# Side-chain swaps in an antibody Fv against a Nevskiaceae XRE family transcriptional regulator

Target (residues unprefixed): MRDQHPSIFSVGRAIRARREGMKISQEDFAAEIGLDRAYYSHVERGKYNITLVVLFRIAAGLRCEPSELMPPLTELVELPPPMRSRGRRSKAT

Starting Fv (heavy chain H: and light chain L:, each numbered sequentially): VH: QVQLVQSGAEVKKPGASVKVSCKASGYTFTSLVIHWVRQAPGQRLEWMGWIYPEDGDTKYSQKFQGRVTITRDTSASTAYMELSSLRSEDTAVYYCAGYPVEDGGYEIFPYWGQGTLVTVSS VL: DIQMTQSPSTLSASVGDRVTITCRASQSILLILAWYQQKPGKAPKLLIYDAFILQSGVPSRFSGSGSGTEFTLTISSLQPDDFATYYCQQHRGKYFTFGQGTKVEIK

Predicted starting complex, target first:
Amino acid sequence: MRDQHPSIFSVGRAIRARREGMKISQEDFAAEIGLDRAYYSHVERGKYNITLVVLFRIAAGLRCEPSELMPPLTELVELPPPMRSRGRRSKAT
Amino acid sequence: QVQLVQSGAEVKKPGASVKVSCKASGYTFTSLVIHWVRQAPGQRLEWMGWIYPEDGDTKYSQKFQGRVTITRDTSASTAYMELSSLRSEDTAVYYCAGYPVEDGGYEIFPYWGQGTLVTVSS
Amino acid sequence: DIQMTQSPSTLSASVGDRVTITCRASQSILLILAWYQQKPGKAPKLLIYDAFILQSGVPSRFSGSGSGTEFTLTISSLQPDDFATYYCQQHRGKYFTFGQGTKVEIK
Repeated sequence: MRDQHPSIFSVGRAIRARREGMKISQEDFAAEIGLDRAYYSHVERGKYNITLVVLFRIAAGLRCEPSELMPPLTELVELPPPMRSRGRRSKAT
Repeated sequence: QVQLVQSGAEVKKPGASVKVSCKASGYTFTSLVIHWVRQAPGQRLEWMGWIYPEDGDTKYSQKFQGRVTITRDTSASTAYMELSSLRSEDTAVYYCAGYPVEDGGYEIFPYWGQGTLVTVSS
Repeated sequence: DIQMTQSPSTLSASVGDRVTITCRASQSILLILAWYQQKPGKAPKLLIYDAFILQSGVPSRFSGSGSGTEFTLTISSLQPDDFATYYCQQHRGKYFTFGQGTKVEIK
């Protein structure tokens, strides 16, 4: 079974931190930007590899630049392999 | 992919209740979101509410709050919509519609049931 | 609730015509708008979401535009299969609302 890429988890945490700084619930924030509540909750927990369009919608709702939600290059030094091609490495047996 | 099959047409008298079923297949039922939408003859579509089958959480349109109850039976992969205190203006086709939660980035309805005609007449 | 108003209510057109349908929201819905096609006795069919994005399997003659409070659905060259009723739908906020529909009839 494949774990999420660390970069996706990092984006989810950044989104959550900014939403919490705005003092708005997941439900109210998701509704404001037209996302399913359960879907949005999963995004914050790093469960989905979201599209750029979804990221842009979230960034607009947070009133921040999309780049502010991205991990810095230094955190990407140990880049996860491409998810589809890397998935072949997830278990050595 | 996701298939939604609804119960058959119903004829009811004013003041009665109706319960329409929506059986899902082709996808894990507890990973869907199910909405109910109705359409009176020649009229616009009207959103009634949603349910998350996983935990049974619901939200109702303000118009139907107090008259509508949406439930599910996870063992039967079936959602239900019950509308009480029926009036003649409740005559409509009732649809279930939905999407997998993982597709909830665009809260839209690519999957629809075939519709259930409910006729309320004295 | 956000009210959706479509215009025109009915339009008559010939095969090959360019058809434009307008949908107005009572307050900004950003790009959070979908278009559906419905034929008599059938469930609605999703055409376009996020105002611009064509649903898989929908012909490229359909397109959407607009943002905020004003949106359009365009059929570049009307085909016999396109005579139907079209609805816009918004999903910003806690409630979902549909426009009253635009019926496209053969001239």

All structures and binding outcomes here are computed predictions, not measurements.

## Variant 1: H:Y106I

H:Y106I, in CDR-H3, is predicted to boost binding over the starting Fv. H:Tyr106 only grazes Thr51, Val53, Val54 and Arg57, whereas isoleucine packs against Leu35 and Arg57, suggesting that a compact hydrophobic group fits better. Neighbouring H:Glu107 also loses its contact with Asp36, which may relieve repulsion between the acids. This becomes the working design.

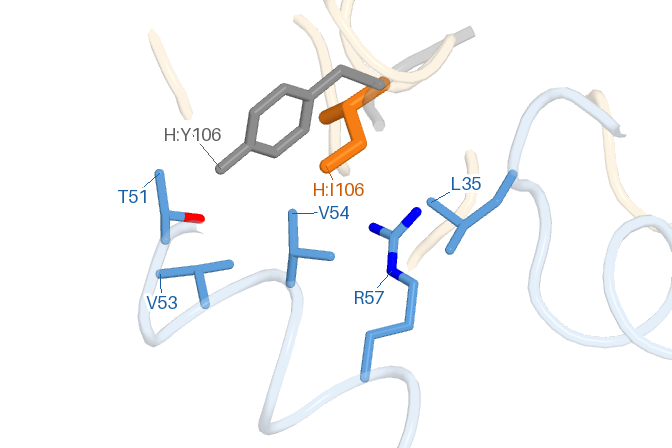
H:Y106I near Leu35, Val54 and Arg57, with the old side chain gray, the new one orange and target residues blue. Throughout, dashed lines are the polar contacts of just the one model drawn; some don't hold up in repeat predictions, and the text doesn't count them.

## Variant 2: H:V33W + L:G93Y

Together, H:V33W + L:G93Y are predicted to diminish binding sharply. Beforehand, H:Val33 in CDR-H1 just brushes Asp36, and L:Gly93 in CDR-L3 forms a backbone hydrogen bond with Ala31. The variant has no reliable placement on the target. Either aromatic could crowd the interface, and neither is kept.

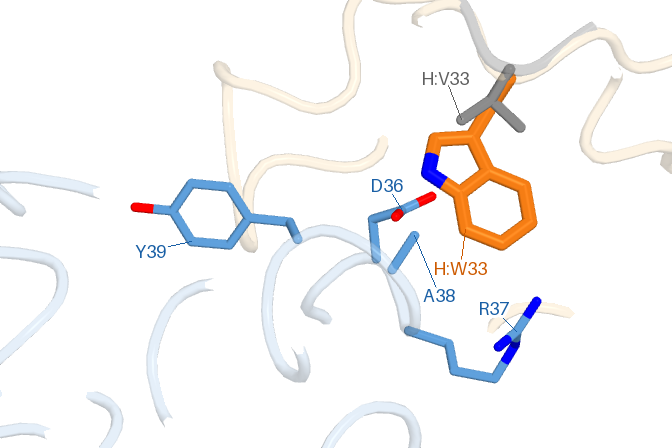
H:V33W near Asp36, Arg37, Ala38 and Tyr39, with the variant overlaid on the earlier design's pose.

## Variant 3: H:E107R + L:I32L

Predicted binding gets a boost from H:E107R + L:I32L. H:Glu107 has no lasting contact by now, but arginine lies along Ala31, Gly34, Leu35 and Asp36 and hydrogen-bonds to the Ala31 backbone. Its length and positive charge plausibly suit this acidic stretch. In CDR-L1, leucine packs on Ile33 and Gly34 as isoleucine did.

Elsewhere, H:Asp55 gains a salt bridge to Arg37, H:Gly105 takes over from H:Gly104 in bonding to the Asp36 backbone, and L:His91 and L:Arg92 lose hydrogen bonds to the target backbone. Both swaps join the working design, though their contributions are not separated.

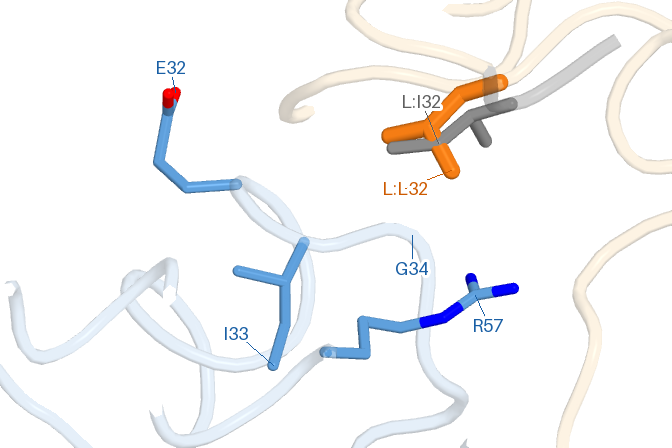
L:I32L beside Glu32, Ile33, Gly34 and Arg57.

## Variant 4: H:Y52K + H:K59R + H:R107L

The combination H:Y52K + H:K59R + H:R107L greatly diminishes predicted binding. In CDR-H2, H:Tyr52 hydrogen-bonds to Asp36 and packs on it and Arg37. Lysine forms a salt bridge with Asp36 but puts positive charge beside Arg37, which loses its bridge to H:Asp55. H:Arg59 preserves the bridge to Glu27, while H:Leu107 stays against the Gly34–Asp36 loop but gives up Ala31. Repulsion and lost reach may both contribute, and the working design stands.

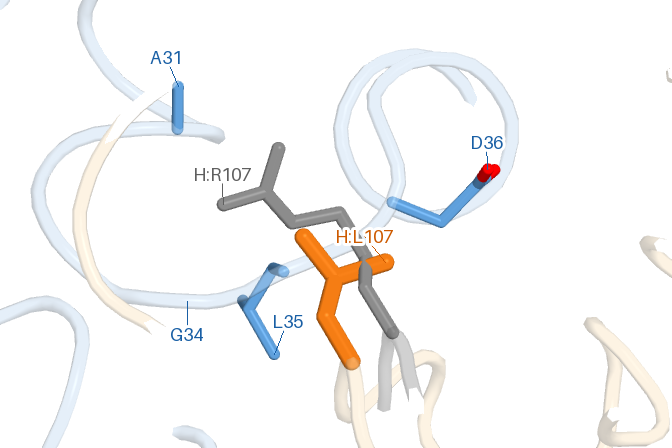
H:R107L beside Ala31, Gly34, Leu35 and Asp36.

## Variant 5: H:I108V

With H:I108V, predicted binding is about the same. Neither side chain at this CDR-H3 position holds a target contact, and isoleucine stays.

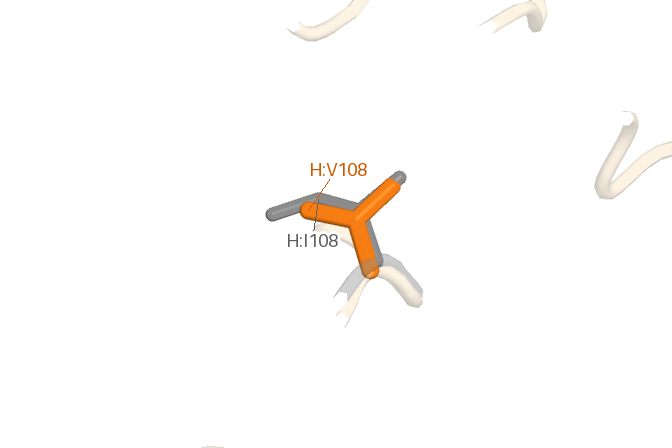
H:I108V, with no target residue near enough to draw.

## Variant 6: H:V101T + L:G93V

A steep drop in binding is predicted for H:V101T + L:G93V. In the working design, H:Val101 of CDR-H3 packs on Asp36, Ala38 and Tyr39, and L:Gly93 bonds to the Ala31 backbone. The variant yields no dependable pose and is discarded. Threonine may be too polar, or valine too bulky for a close backbone approach. As in variant 2, the L:Gly93 swap is suspect but not isolated.

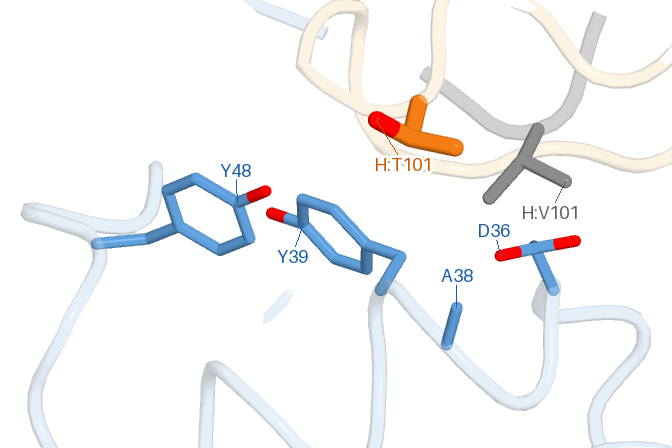
H:V101T near Asp36, Ala38, Tyr39 and Tyr48.

## Variant 7: H:S31G + H:V33T + L:H91Y

H:S31G + H:V33T + L:H91Y is predicted to boost binding. H:Thr33 hydrogen-bonds to Asp36, which valine only skims, while H:Tyr52 lets go of Asp36 and Arg37. In CDR-L3, L:Tyr91 packs on Gly34 as histidine did, and H:Arg107 gains a backbone hydrogen bond to that glycine. In CDR-H1, neither H:Ser31 nor H:Gly31 engages the target. A small hydroxyl beside the carboxylate is a plausible benefit, but the credit belongs to the set, and all three swaps carry forward.

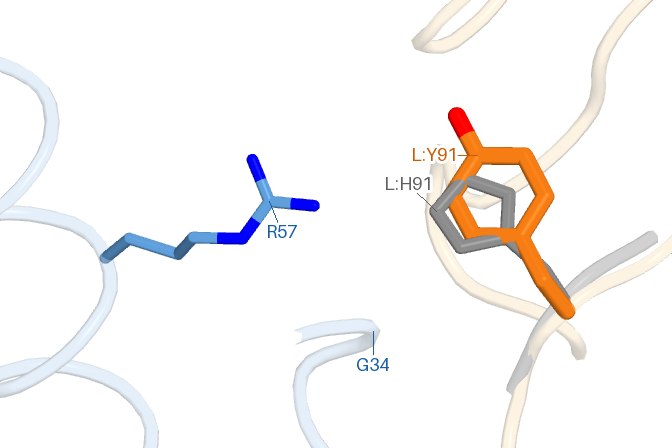
L:H91Y beside Gly34 and Arg57.

## Variant 8: H:Y99F

On its own, H:Y99F is predicted to diminish binding severely. H:Tyr99 in CDR-H3 both hydrogen-bonds to Asp36 and packs against it, and phenylalanine does neither. Only the hydroxyl differs, so that group probably anchors the ring at the carboxylate. Tyrosine is retained.

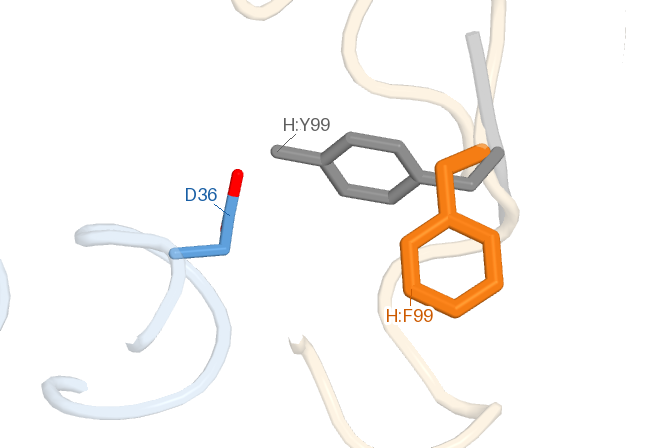
H:Y99F beside Asp36.

## Variant 9: L:L32I + L:K94R

Little changes in predicted binding with L:L32I + L:K94R. Isoleucine keeps the packing on Ile33 and Gly34. In CDR-L3, L:Arg94 forms a salt bridge with Asp28, which lysine scarcely reaches, and L:Arg92 regains its bond to the Glu32 backbone. These additions bring no evident net benefit, and the working design is unchanged.

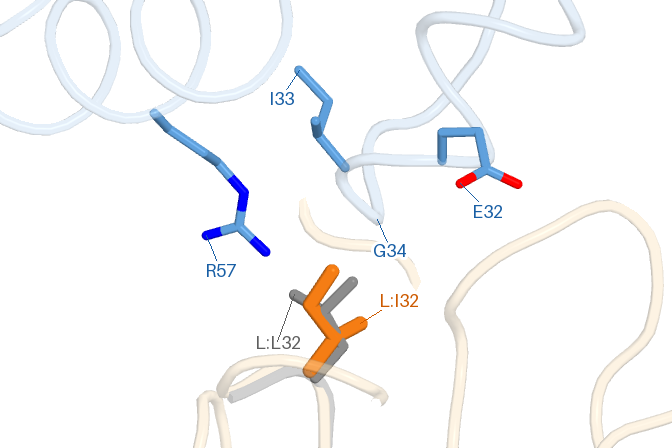
L:L32I beside Glu32, Ile33, Gly34 and Arg57.

## Variant 10: H:I106N

H:I106N is predicted to diminish binding. Asparagine trades packing on Arg57 for a hydrogen bond to it, and H:Arg107 loses its hold on Ala31. New contacts appear, including salt bridges from H:Asp103 to Arg88 and from L:Lys94 to Asp28, but apparently do not compensate. The position seems to prefer nonpolar packing, and isoleucine remains.

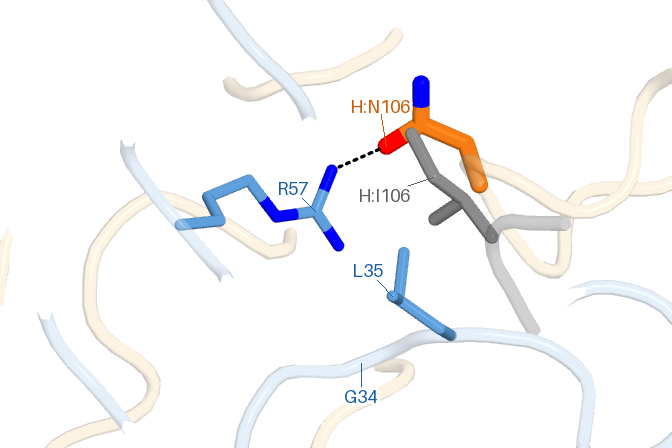
H:I106N near Gly34, Leu35 and Arg57.

## Variant 11: H:I108V

Tried in the current working design, H:I108V again makes no appreciable difference to predicted binding. Both residues still lack a steady target contact, and the swap is not adopted.

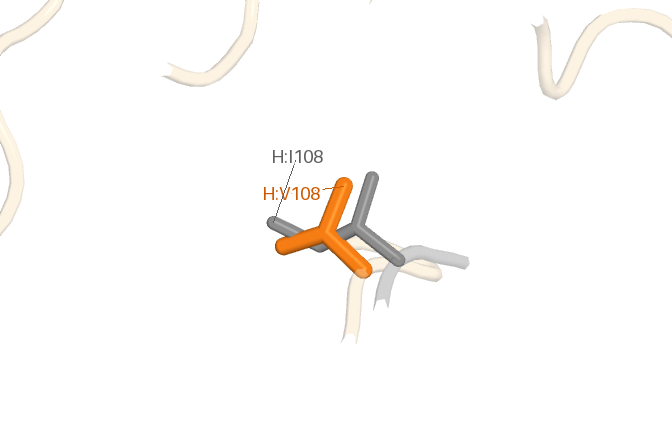
H:I108V, with no target residue in drawing range.

## Variant 12: H:R107L + L:S56R

Binding is predicted to diminish greatly under H:R107L + L:S56R. Leucine still packs on Gly34, Leu35 and Asp36, but loses the Ala31 packing and the hydrogen bonds to Ala31 and Gly34. L:Leu32 also leaves Gly34. In CDR-L2, neither L:Ser56 nor L:Arg56 engages the target, so removing H:Arg107 is the likelier cause, consistent with variant 4. Both swaps are dropped.

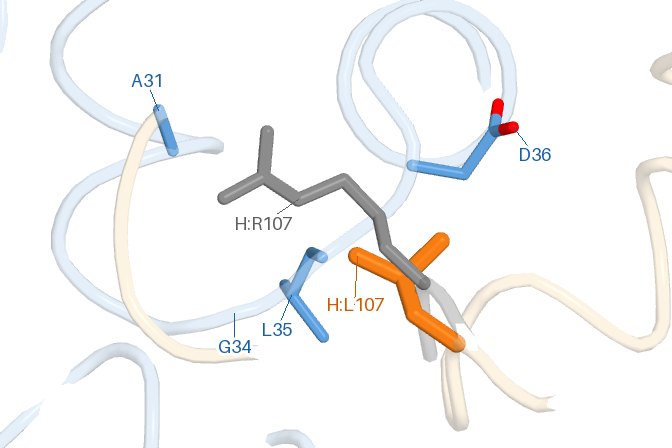
H:R107L against Ala31, Gly34, Leu35 and Asp36.

## Variant 13: L:F52S

L:F52S leaves predicted binding roughly level. This CDR-L2 position has no persistent target contact with either residue, and the working design keeps phenylalanine.

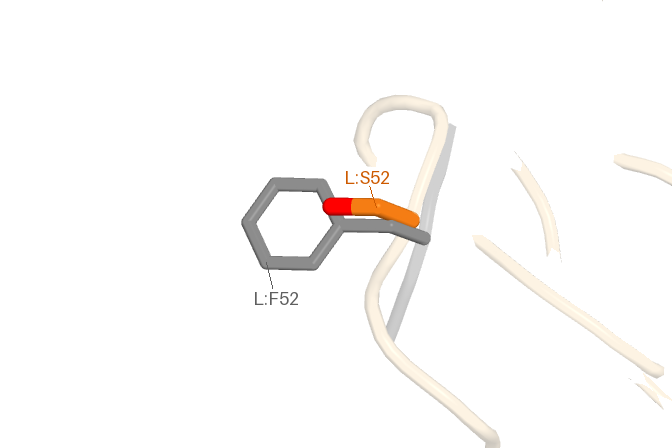
L:F52S, with no target residue close enough to show.

## Variant 14: L:I53T

One position along, L:I53T has little effect on predicted binding. Neither isoleucine nor the more polar threonine engages the target, and the swap is set aside.

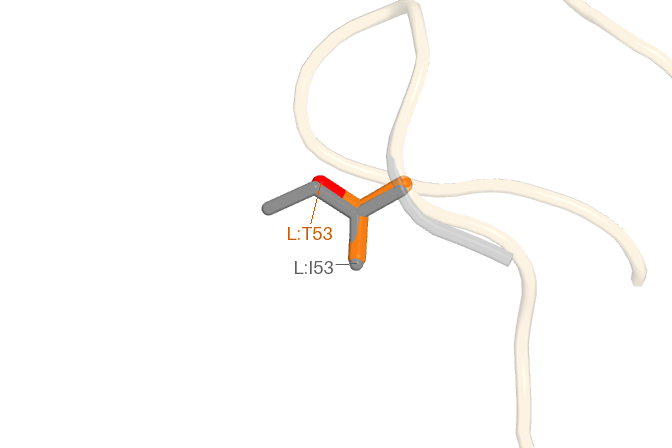
L:I53T, with no nearby target residue to draw.

## Variant 15: H:D103W + H:I106F

For H:D103W + H:I106F, both in CDR-H3, predicted binding is heavily diminished. Neither H:Asp103 nor H:Trp103 holds a target contact. H:Phe106 packs on Leu35 as well as Arg57, but H:Arg107 loses its backbone bond to Gly34. The contacts do not fully explain so large a fall, though either ring might strain the loop. Neither swap is kept.

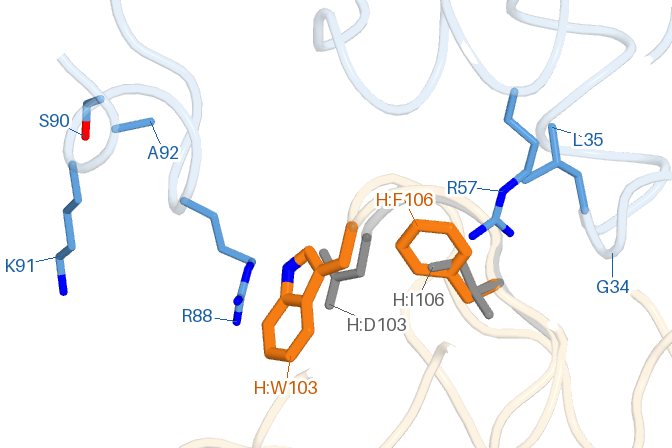
H:D103W + H:I106F, shown with Gly34, Leu35, Arg57, Arg88 and Ser90 to Ala92.

## Variant 16: H:G105N

The CDR-H3 swap H:G105N diminishes predicted binding. Glycine bonds backbone to backbone with Asp36, whereas asparagine packs on Tyr39 and Val54 and makes a backbone hydrogen bond to Arg57. The pose shifts: H:Gly104 takes over at Asp36, and H:Arg107 loses Ala31 and its bond to Gly34. Making room for a side chain seems to cost more than it adds, so glycine stays.

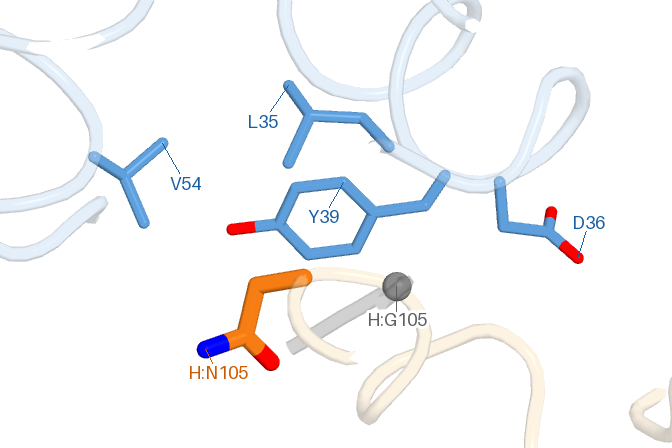
H:G105N near Leu35, Asp36, Tyr39 and Val54.

## Variant 17: H:E54G

Predicted binding is essentially unaffected by H:E54G. Neither residue at this CDR-H2 position keeps a target contact, and glutamate is retained.

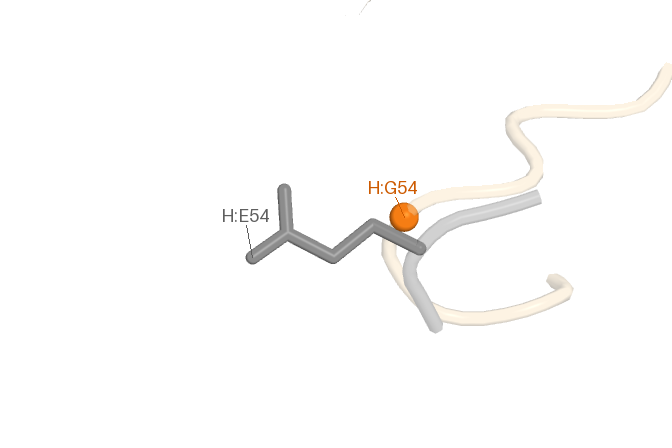
H:E54G, with no target residue near enough to appear.

## The resulting design

The best design is variant 7, carrying H:S31G + H:V33T + H:Y106I + H:E107R + L:I32L + L:H91Y. It is predicted to bind far better than the starting Fv, with moderate confidence in the modelled interface.

Final Fv: VH: QVQLVQSGAEVKKPGASVKVSCKASGYTFTGLTIHWVRQAPGQRLEWMGWIYPEDGDTKYSQKFQGRVTITRDTSASTAYMELSSLRSEDTAVYYCAGYPVEDGGIRIFPYWGQGTLVTVSS VL: DIQMTQSPSTLSASVGDRVTITCRASQSILLLLAWYQQKPGKAPKLLIYDAFILQSGVPSRFSGSGSGTEFTLTISSLQPDDFATYYCQQYRGKYFTFGQGTKVEIK

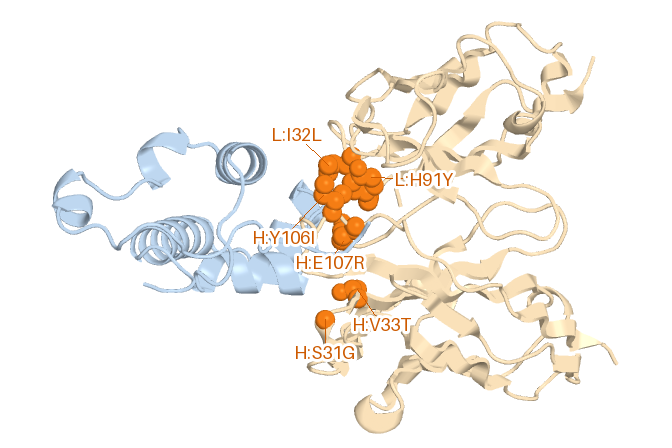
The whole final complex, with the target pale blue, the binder pale orange and side chains that differ from the start as orange spheres.

## What this target wants from a binder

The predictions favor a close grip on the Gly34–Asp36 loop and its flanking helices. Asp36 is served by hydroxyls from H:Tyr99, whose importance is isolated, and H:Thr33, while H:Gly105 meets its backbone. The long side chain of H:Arg107 spans Ala31 to Asp36. Aliphatic packing comes from H:Ile106 on Arg57, H:Val101 on Ala38 and Tyr39, and either leucine or isoleucine at L:32 on Ile33 and Gly34.

Salt bridges surround this core, although none is tested alone: H:Asp55 and H:Asp57 with Arg37, H:Lys59 with Glu27, L:Asp50 with Arg57, and L:Arg92 with Glu32.

The predictions argue against removing the H:Tyr99 hydroxyl, adding a side chain at H:Gly105, or placing asparagine or tyrosine at H:106. On the weaker evidence of combined swaps, they also disfavor leucine at H:107, enlarging L:Gly93, tryptophan at H:33 and lysine beside Arg37. The swaps tried at H:54, H:108, L:52 and L:53 offer little, and extra contacts bring no predicted gain where H:Arg107 loses part of its hold on the target backbone.